The target was a VapC family toxin of a type II toxin-antitoxin system, from the DPANN group: MPILLDASFILAVDNERDIHHNKTPNAWIKIANGEYGQYFISDYIFDEISGVSLRKIGKEKTLNLCQRIIHDVPIINIDQHMFDEAWKIFTKTKLNLSFTDCTNIVLLKLINSKNIATFDKAFKEIKEINVIC

The starting design was an 83-residue minibinder: EVDLEEVEKTAREQIEKIKAYLKELKAKGISARLNLNLKVEVGGKEYSVSRSMFPDANKKFNASQLEFLLELLKGVVEARAAQ

Structure prediction before any mutation:
């Protein structure tokens, strides 16, 4: 089953100064070796990565990171169907999920996967999601 | 109601053509970013998925990305064709 990489996970892997960096080497090695099949992100996740990285490590390092992602990581665009499904989840859930979190749930359902790499604790409360961190 | 086996069969025929094309580009020494597309028709409607990729010298990595695109297409058809 494929694995969705959340912004928090990718930022932690990339930046030695990230508070989660030291937690990522074992999980990333498994992901990179294909233990969970194909890793991927959405364009909403890419937007978050680029914005957060720009604020934390500056333009030059952010361009380097984003270019590597564009080259090596499948990026799935959130279309109107996915947006509408995410909106339904967002309005119904009692969990503290952002709209981007809801799009992650929609993508996981769409590709028949449960696997997400994230440090967002809200996903641990979702029964049918397997959190890798 | 949706015949996912026929979707997979049609999509795999396209994947084999893409694999042959990637092999040809490698033999010619061409390195370029490609825009790949898989299409199927179900109930008179067309469904497609696409992505850009750089062909990797590692055939297993290329195959993994093509299998992912196939699974995405099947998911799109399953979720949307029954509506």
């Amino acid at each position: 089953m494929p694995i969705l990489l959340d912004a928090s996970f990718i930022l932690a892997v990339d930046n030695e100064r990230d508070i989660h960096h030291n937690k990522t080497p074992n999980a990333w090695i498994k992901i990179a070796n294909g233990e969970y099949g194909q890793y991927f992100i959405s364009d909403y996740i890419f937007d978050e990565i680029s914005g957060v990285s720009l604020r934390k490590i500056g333009k030059e390092k952010t361009l380097n990171l984003c270019q590597r992602i564009i080259h090596d990581v499948p990026i799935i665009n959130i279309d109107q169907h996915m947006f509408d499904e995410a909106w339904k989840i967002f309005t119904k859930t009692k969990l503290n999920l952002s709209f981007t979190d809801c799009t992650n749930i929609v993508l996981l359902k769409l590709i028949n996967s449960k696997n997400i790499a994230t440090f967002d604790k809200a996903f641990k409360e979702i029964k049918e999601i397997n959190v890798i961190c | 109601e949706v015949d996912l086996e026929e979707v997979e069969k049609t999509a795999r025929e396209q994947i084999e053509k893409i694999k042959a094309y990637l092999k040809e580009l490698k033999a010619k020494g061409i390195s370029a970013r490609l825009n790949l597309n898989l299409k199927v028709e179900v109930g008179g409607k067309e469904y497609s998925v696409s992505r850009s990729m750089f062909p990797d010298a590692n055939k297993k990595f290329n195959a993994s990305q093509l299998e992912f695109l196939l699974e995405l297409l099947k998911g799109v058809v399953e979720a949307r064709a029954a509506q």

The site comprised a stretch of the target from His71 to His81, along with Pro2, Gln38, Phe40, Leu110 and Ile111. The binder faced it with its second strand and second helix. All structures and effects on binding described here were computed, not measured.

## Gly75Asp and Arg80Ser

The first mutant combined Gly75Asp and Arg80Ser, and predicted binding was weaker. In the binder's second helix, Gly75 had grazed target Leu110, while Arg80 had formed a salt bridge with Asp79 and rested against His81. No reliable pose emerged, but losing the ion pair or placing a charge beside leucine could have been costly.

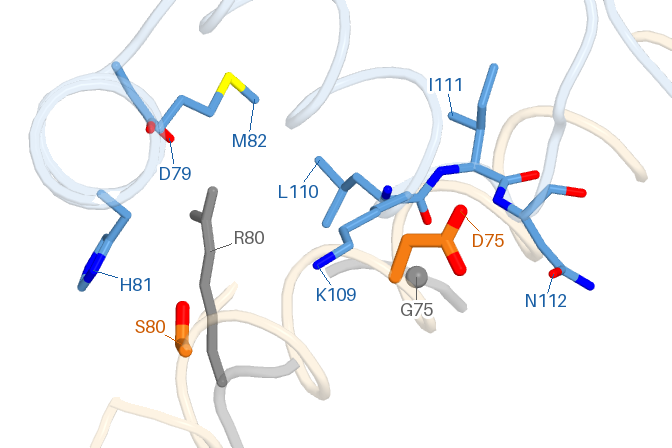
Arg80Ser and Gly75Asp overlaid on the earlier pose near target Asp79, His81 and Leu110, with old side chains gray, new ones orange and target residues blue. These views use one predicted model apiece and draw its polar contacts as dashes; the text counts only contacts that most of the models share.

## Phe54Glu, Gln65Leu and Leu72Gly

With Phe54Glu, Gln65Leu and Leu72Gly, predicted affinity was lower. Phe54 had lain against target His71 and Leu72 against Ile76 and Ile111, whereas Gln65 had only brushed Gln38 and Pro74. The mutant could not be placed confidently, leaving the cause unresolved.

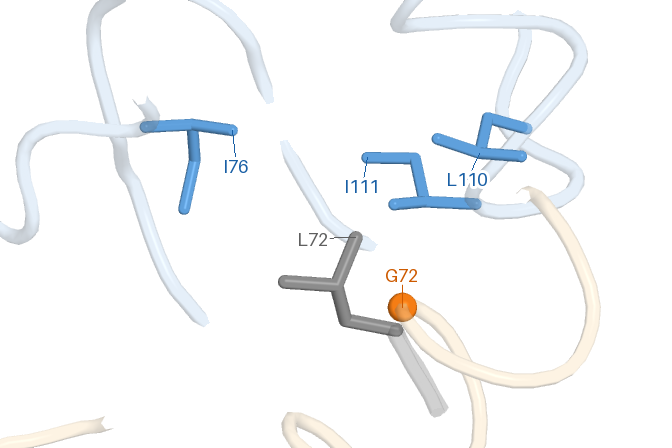
Leu72Gly overlaid on the earlier pose beside target Ile76, Leu110 and Ile111.

## Asp3Thr and Arg51Met

Asp3Thr and Arg51Met made predicted binding much stronger and were carried forward. Loop position 3 made no lasting target contact. In the second strand, Met51 kept arginine's contact with target Pro74 and added Ile76, suggesting that an uncharged side chain suited this nonpolar patch. Binder Ser52 also gained a backbone hydrogen bond with Ile75, and Gln65 settled against Pro74.

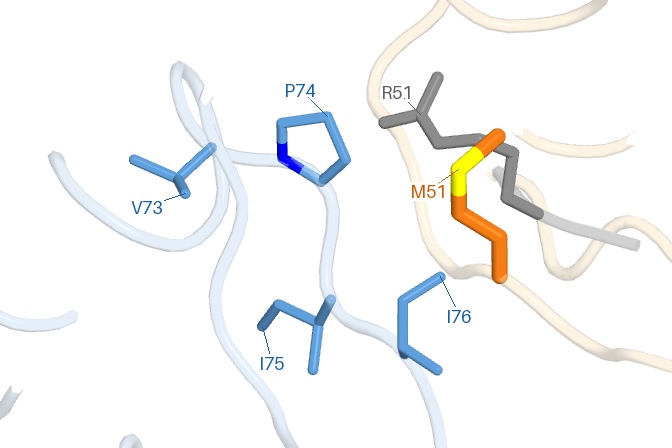
Arg51Met beside target Pro74 and Ile76.

## Ser48Asn and Ser52Asn

Ser48Asn and Ser52Asn were together predicted to be harmless, but were not retained. Position 48 lost its marginal contact with target Asp79. Asn52 preserved the backbone bond with Ile75 and added a hydrogen bond to Asn77, without net benefit.

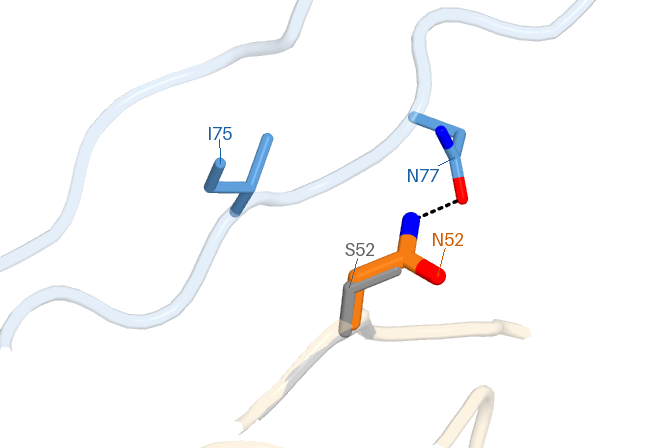
Ser52Asn beside target Ile75 and Asn77.

## Met53Phe and Gln65Ile

The modelled interface improved with Met53Phe and Gln65Ile, and this mutant became the running best. Phe53 reached target Pro74, which methionine had not steadily touched, while helical Ile65 met both Pro74 and Gln38. Closer nonpolar packing around the proline ring probably helped. Binder Ser50 also gained a backbone hydrogen bond with Asn77, and Ala57 met His71.

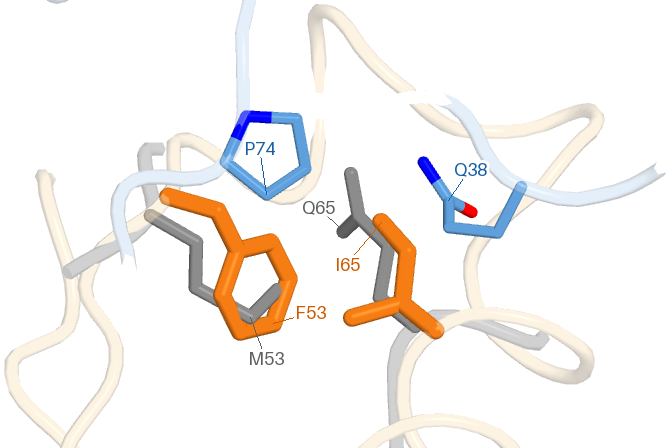
Gln65Ile and Met53Phe beside target Gln38 and Pro74.

## Lys23Glu and Leu70Phe

Predicted affinity fell sharply with Lys23Glu and Leu70Phe. Neither helical position steadily touched the target before or after, and the only new contact joined binder Phe61 to target Tyr39. The contacts did not explain the loss.

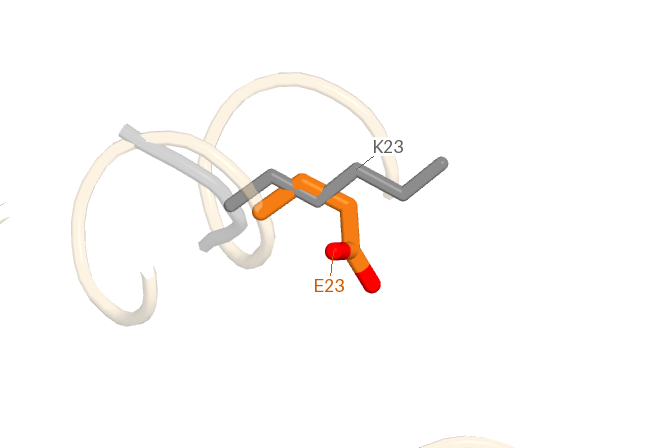
Lys23Glu, with no target residue near enough to be drawn.

## Ser64Ala and Leu70Phe

Pairing Ser64Ala with Leu70Phe was predicted to be harmful. Position 64 skimmed target Gln38 as either residue, and Phe70 again stayed clear of the target. Its presence in both mutants suggested that the larger ring disturbed the binder's own packing, although it was never tested alone.

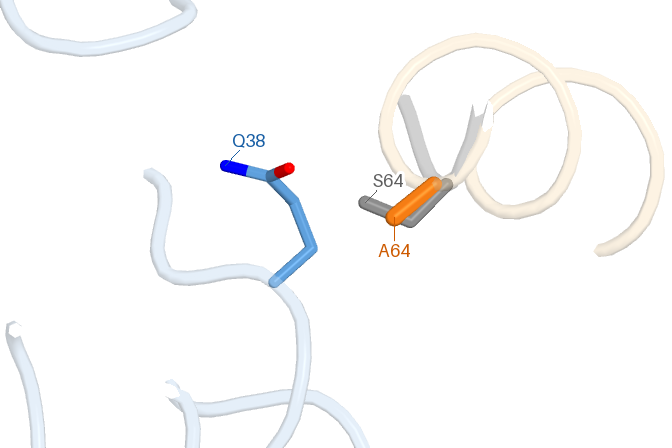
Ser64Ala beside target Gln38.

## Ser50Pro and Arg80Phe

The modelled interface deteriorated with Ser50Pro and Arg80Phe. Pro50 still touched target Asn77 but lost the backbone hydrogen bond. Phe80 lay against His81, Glu85 and Leu110, yet could not pair with the charge of Asp79. Binder Leu72 and Val76 also withdrew from Ile111 and Leu110, respectively. The ring's new contacts apparently failed to offset these losses.

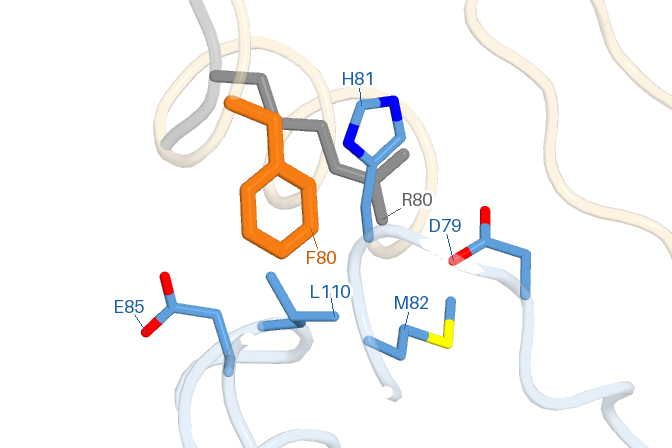
Arg80Phe among target Asp79, His81, Glu85 and Leu110.

## Pro55Phe, Lys60Pro and Val77Ile

Pro55Phe, Lys60Pro and Val77Ile raised predicted affinity, giving a new running best. None of these strand, loop and helix positions held a target contact before or after, so the effect was presumably indirect. Arg33, in the binder's first strand, gained a hydrogen bond to the backbone of target Ile70. Meanwhile, binder Met51 left Pro74, Phe54 left Ile70, and Ala57 left His71.

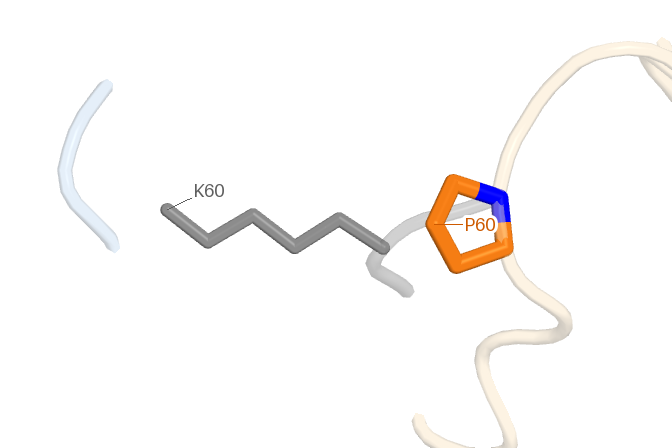
Lys60Pro, with the old binder overlaid on the new pose and no target residue near enough to be drawn.

## Met51Ile and Leu72Ala

Met51Ile and Leu72Ala left predicted binding essentially unchanged and were not adopted. Like methionine, Ile51 rested on target Ile76. Ala72 gave up leucine's packing against Ile76 and Ile111, merely brushing Leu110 and Ile111. Binder Phe68 also left Ile76, while Val49 moved onto it, perhaps compensating.

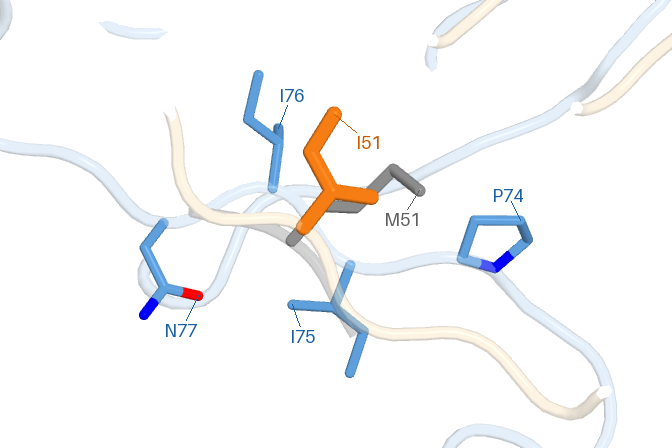
Met51Ile beside target Pro74 and Ile76.

## Ser50Pro and Phe54Arg

Predicted binding weakened with Ser50Pro and Phe54Arg. This time Pro50 kept both the packing and the backbone bond with target Asn77, while Arg54 maintained contact with His71 and added a hydrogen bond. The contacts offered no explanation, although proline, which lacks an amide hydrogen, generally fits strands poorly.

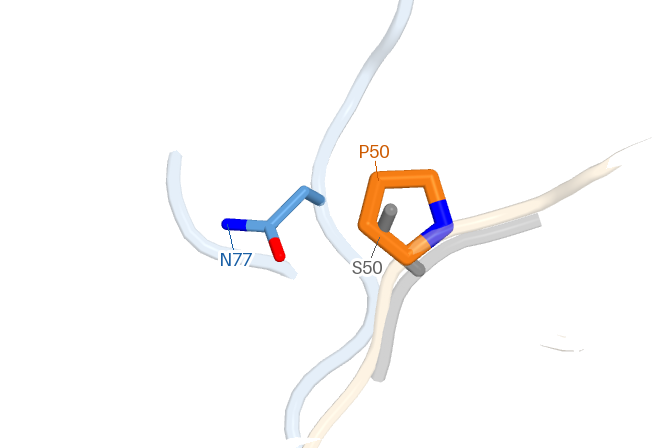
Ser50Pro beside target Asn77.

## Ser52Ile and Ile65Asn

Ser52Ile with Ile65Asn was predicted to be harmful. The backbone bond from position 52 to target Ile75 survived, but Asn65 only grazed Gln38 and Pro74, where isoleucine had packed. Binder Arg33 lost its bond to Ile70, although Met51 gained Pro74 and Leu72 gained Leu110. The polar residue at 65 plausibly covered the proline less well.

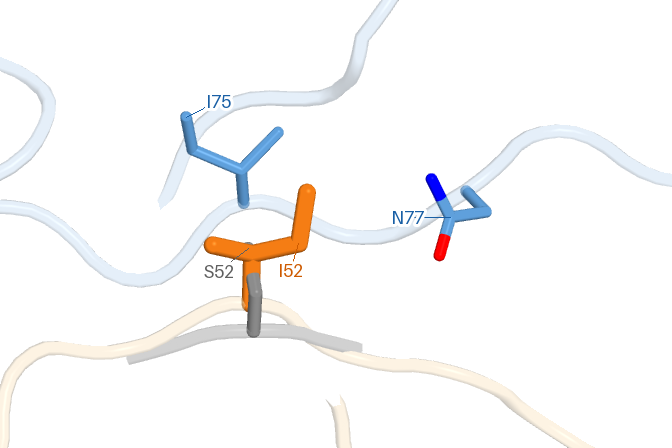
Ser52Ile beside target Ile75 and Asn77.

## Arg33Lys and Phe68Glu

The modelled interface deteriorated greatly with Arg33Lys and Phe68Glu. Lys33 still touched target Ile70 but no longer bonded to its backbone. In the second helix, Phe68 had nestled among Pro2, Gln38, Phe40, Ile76 and Ile111; glutamate reached only Pro2 and Gln38, and its charge probably suited this largely hydrophobic pocket poorly. Binder Arg80 lost its salt bridge, while Met51 and Leu72 again met Pro74 and Leu110.

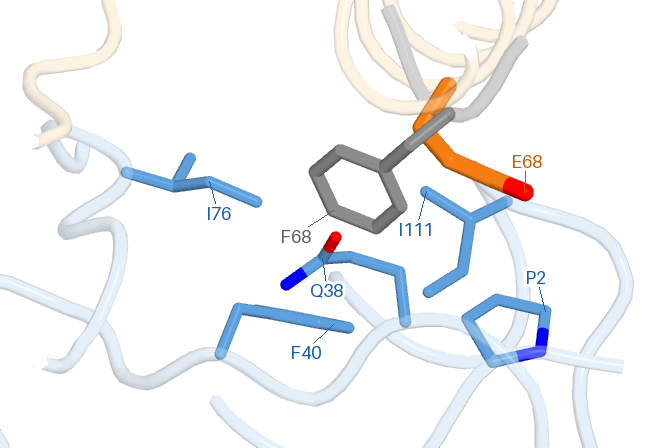
Phe68Glu beside target Pro2, Gln38, Phe40, Ile76 and Ile111.

## Phe68Ile and Gly75Trp

Predicted affinity was far lower with Phe68Ile and Gly75Trp. No trustworthy pose was obtained. Isoleucine may have underfilled the pocket that held the aromatic ring, or tryptophan may have crowded target Leu110, which glycine had scarcely touched.

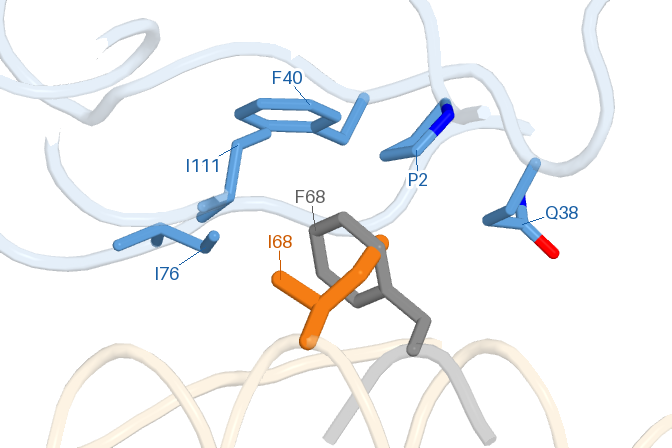
Phe68Ile overlaid on the earlier pose near target Phe40, Ile76 and Ile111.

## Met51Ala, Phe68Val and Gly75Ala

Met51Ala, Phe68Val and Gly75Ala made predicted binding much weaker. Ala51 still met target Ile76 and Ala75 now packed against Leu110, but Val68 lost Phe40 and Ile76, suggesting that hydrophobicity alone was insufficient there. The helix gained contacts with Gln38, Ile76 and Met82 through Ser64, Ile65 and Leu72. However, Leu72 left Ile76, Val76 left Leu110, and the Arg80 salt bridge broke.

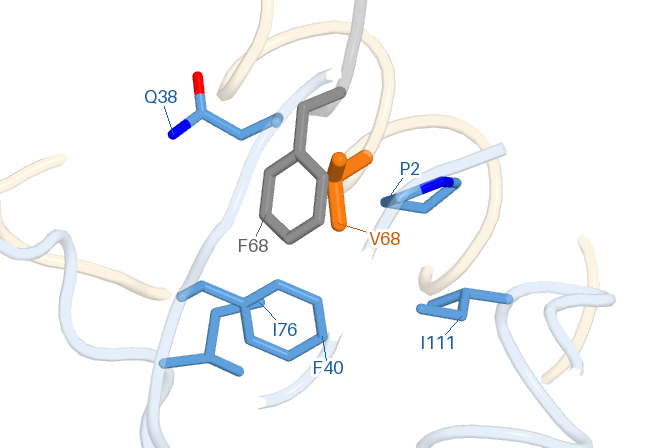
Phe68Val beside target Pro2, Gln38, Phe40, Ile76 and Ile111.

## Arg33Lys and Phe68Lys

Arg33Lys with Phe68Lys was predicted to be very harmful. Without a dependable pose, the fate of the contacts with target Ile70 and the Phe40 pocket was unknown. A positive charge at 68 seemed no more suitable than a negative one, though Arg33Lys accompanied both.

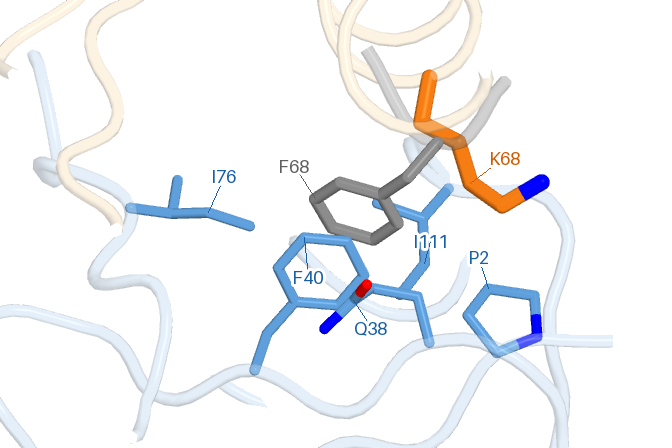
Phe68Lys overlaid on the earlier pose near target Phe40, Ile76 and Ile111.

## Requirements of the site

The best design overall carried Asp3Thr, Arg51Met, Met53Phe, Pro55Phe, Lys60Pro, Gln65Ile and Val77Ile, and its confidently modelled interface had much stronger predicted binding than the start: EVTLEEVEKTAREQIEKIKAYLKELKAKGISARLNLNLKVEVGGKEYSVSMSFFFDANKPFNASILEFLLELLKGVIEARAAQ

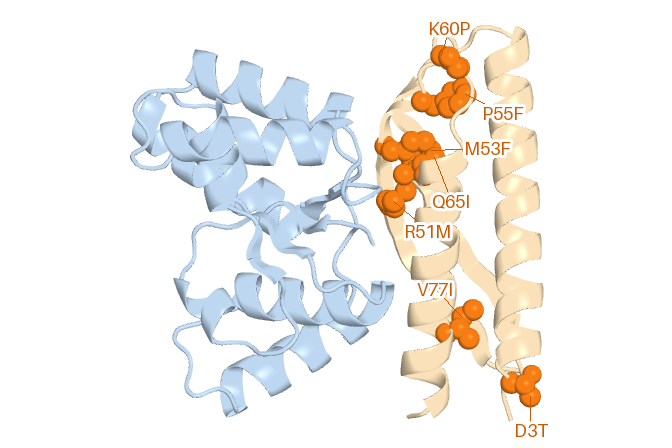
The final complex, with the target pale blue, the binder pale orange and side chains differing from the start as orange spheres.

The predictions favored a binder strand pairing through the backbone at positions 50 and 52 with target Asn77 and Ile75, supported by nonpolar packing. Methionine or isoleucine at binder 51 suited target Ile76, Phe53 and Ile65 covered Pro74, and Phe54 met His71. Phenylalanine at 68 appeared central, filling the pocket lined by target Phe40, Ile76 and Ile111: every mutant replacing it had far lower predicted affinity, though each carried other changes. Binder Leu72 and Val76 extended the packing toward Ile111 and Leu110, with alanine at 72 tolerated alongside Ile51. At the edges, the favored residues were arginines, at 33 for the target's Ile70 backbone and at 80 for Asp79.

With the same caution about combined replacements, the predictions argued against charged or smaller residues at binder position 68, proline at 50, asparagine at 65, phenylalanine at 70, and aspartate, tryptophan or alanine in place of Gly75.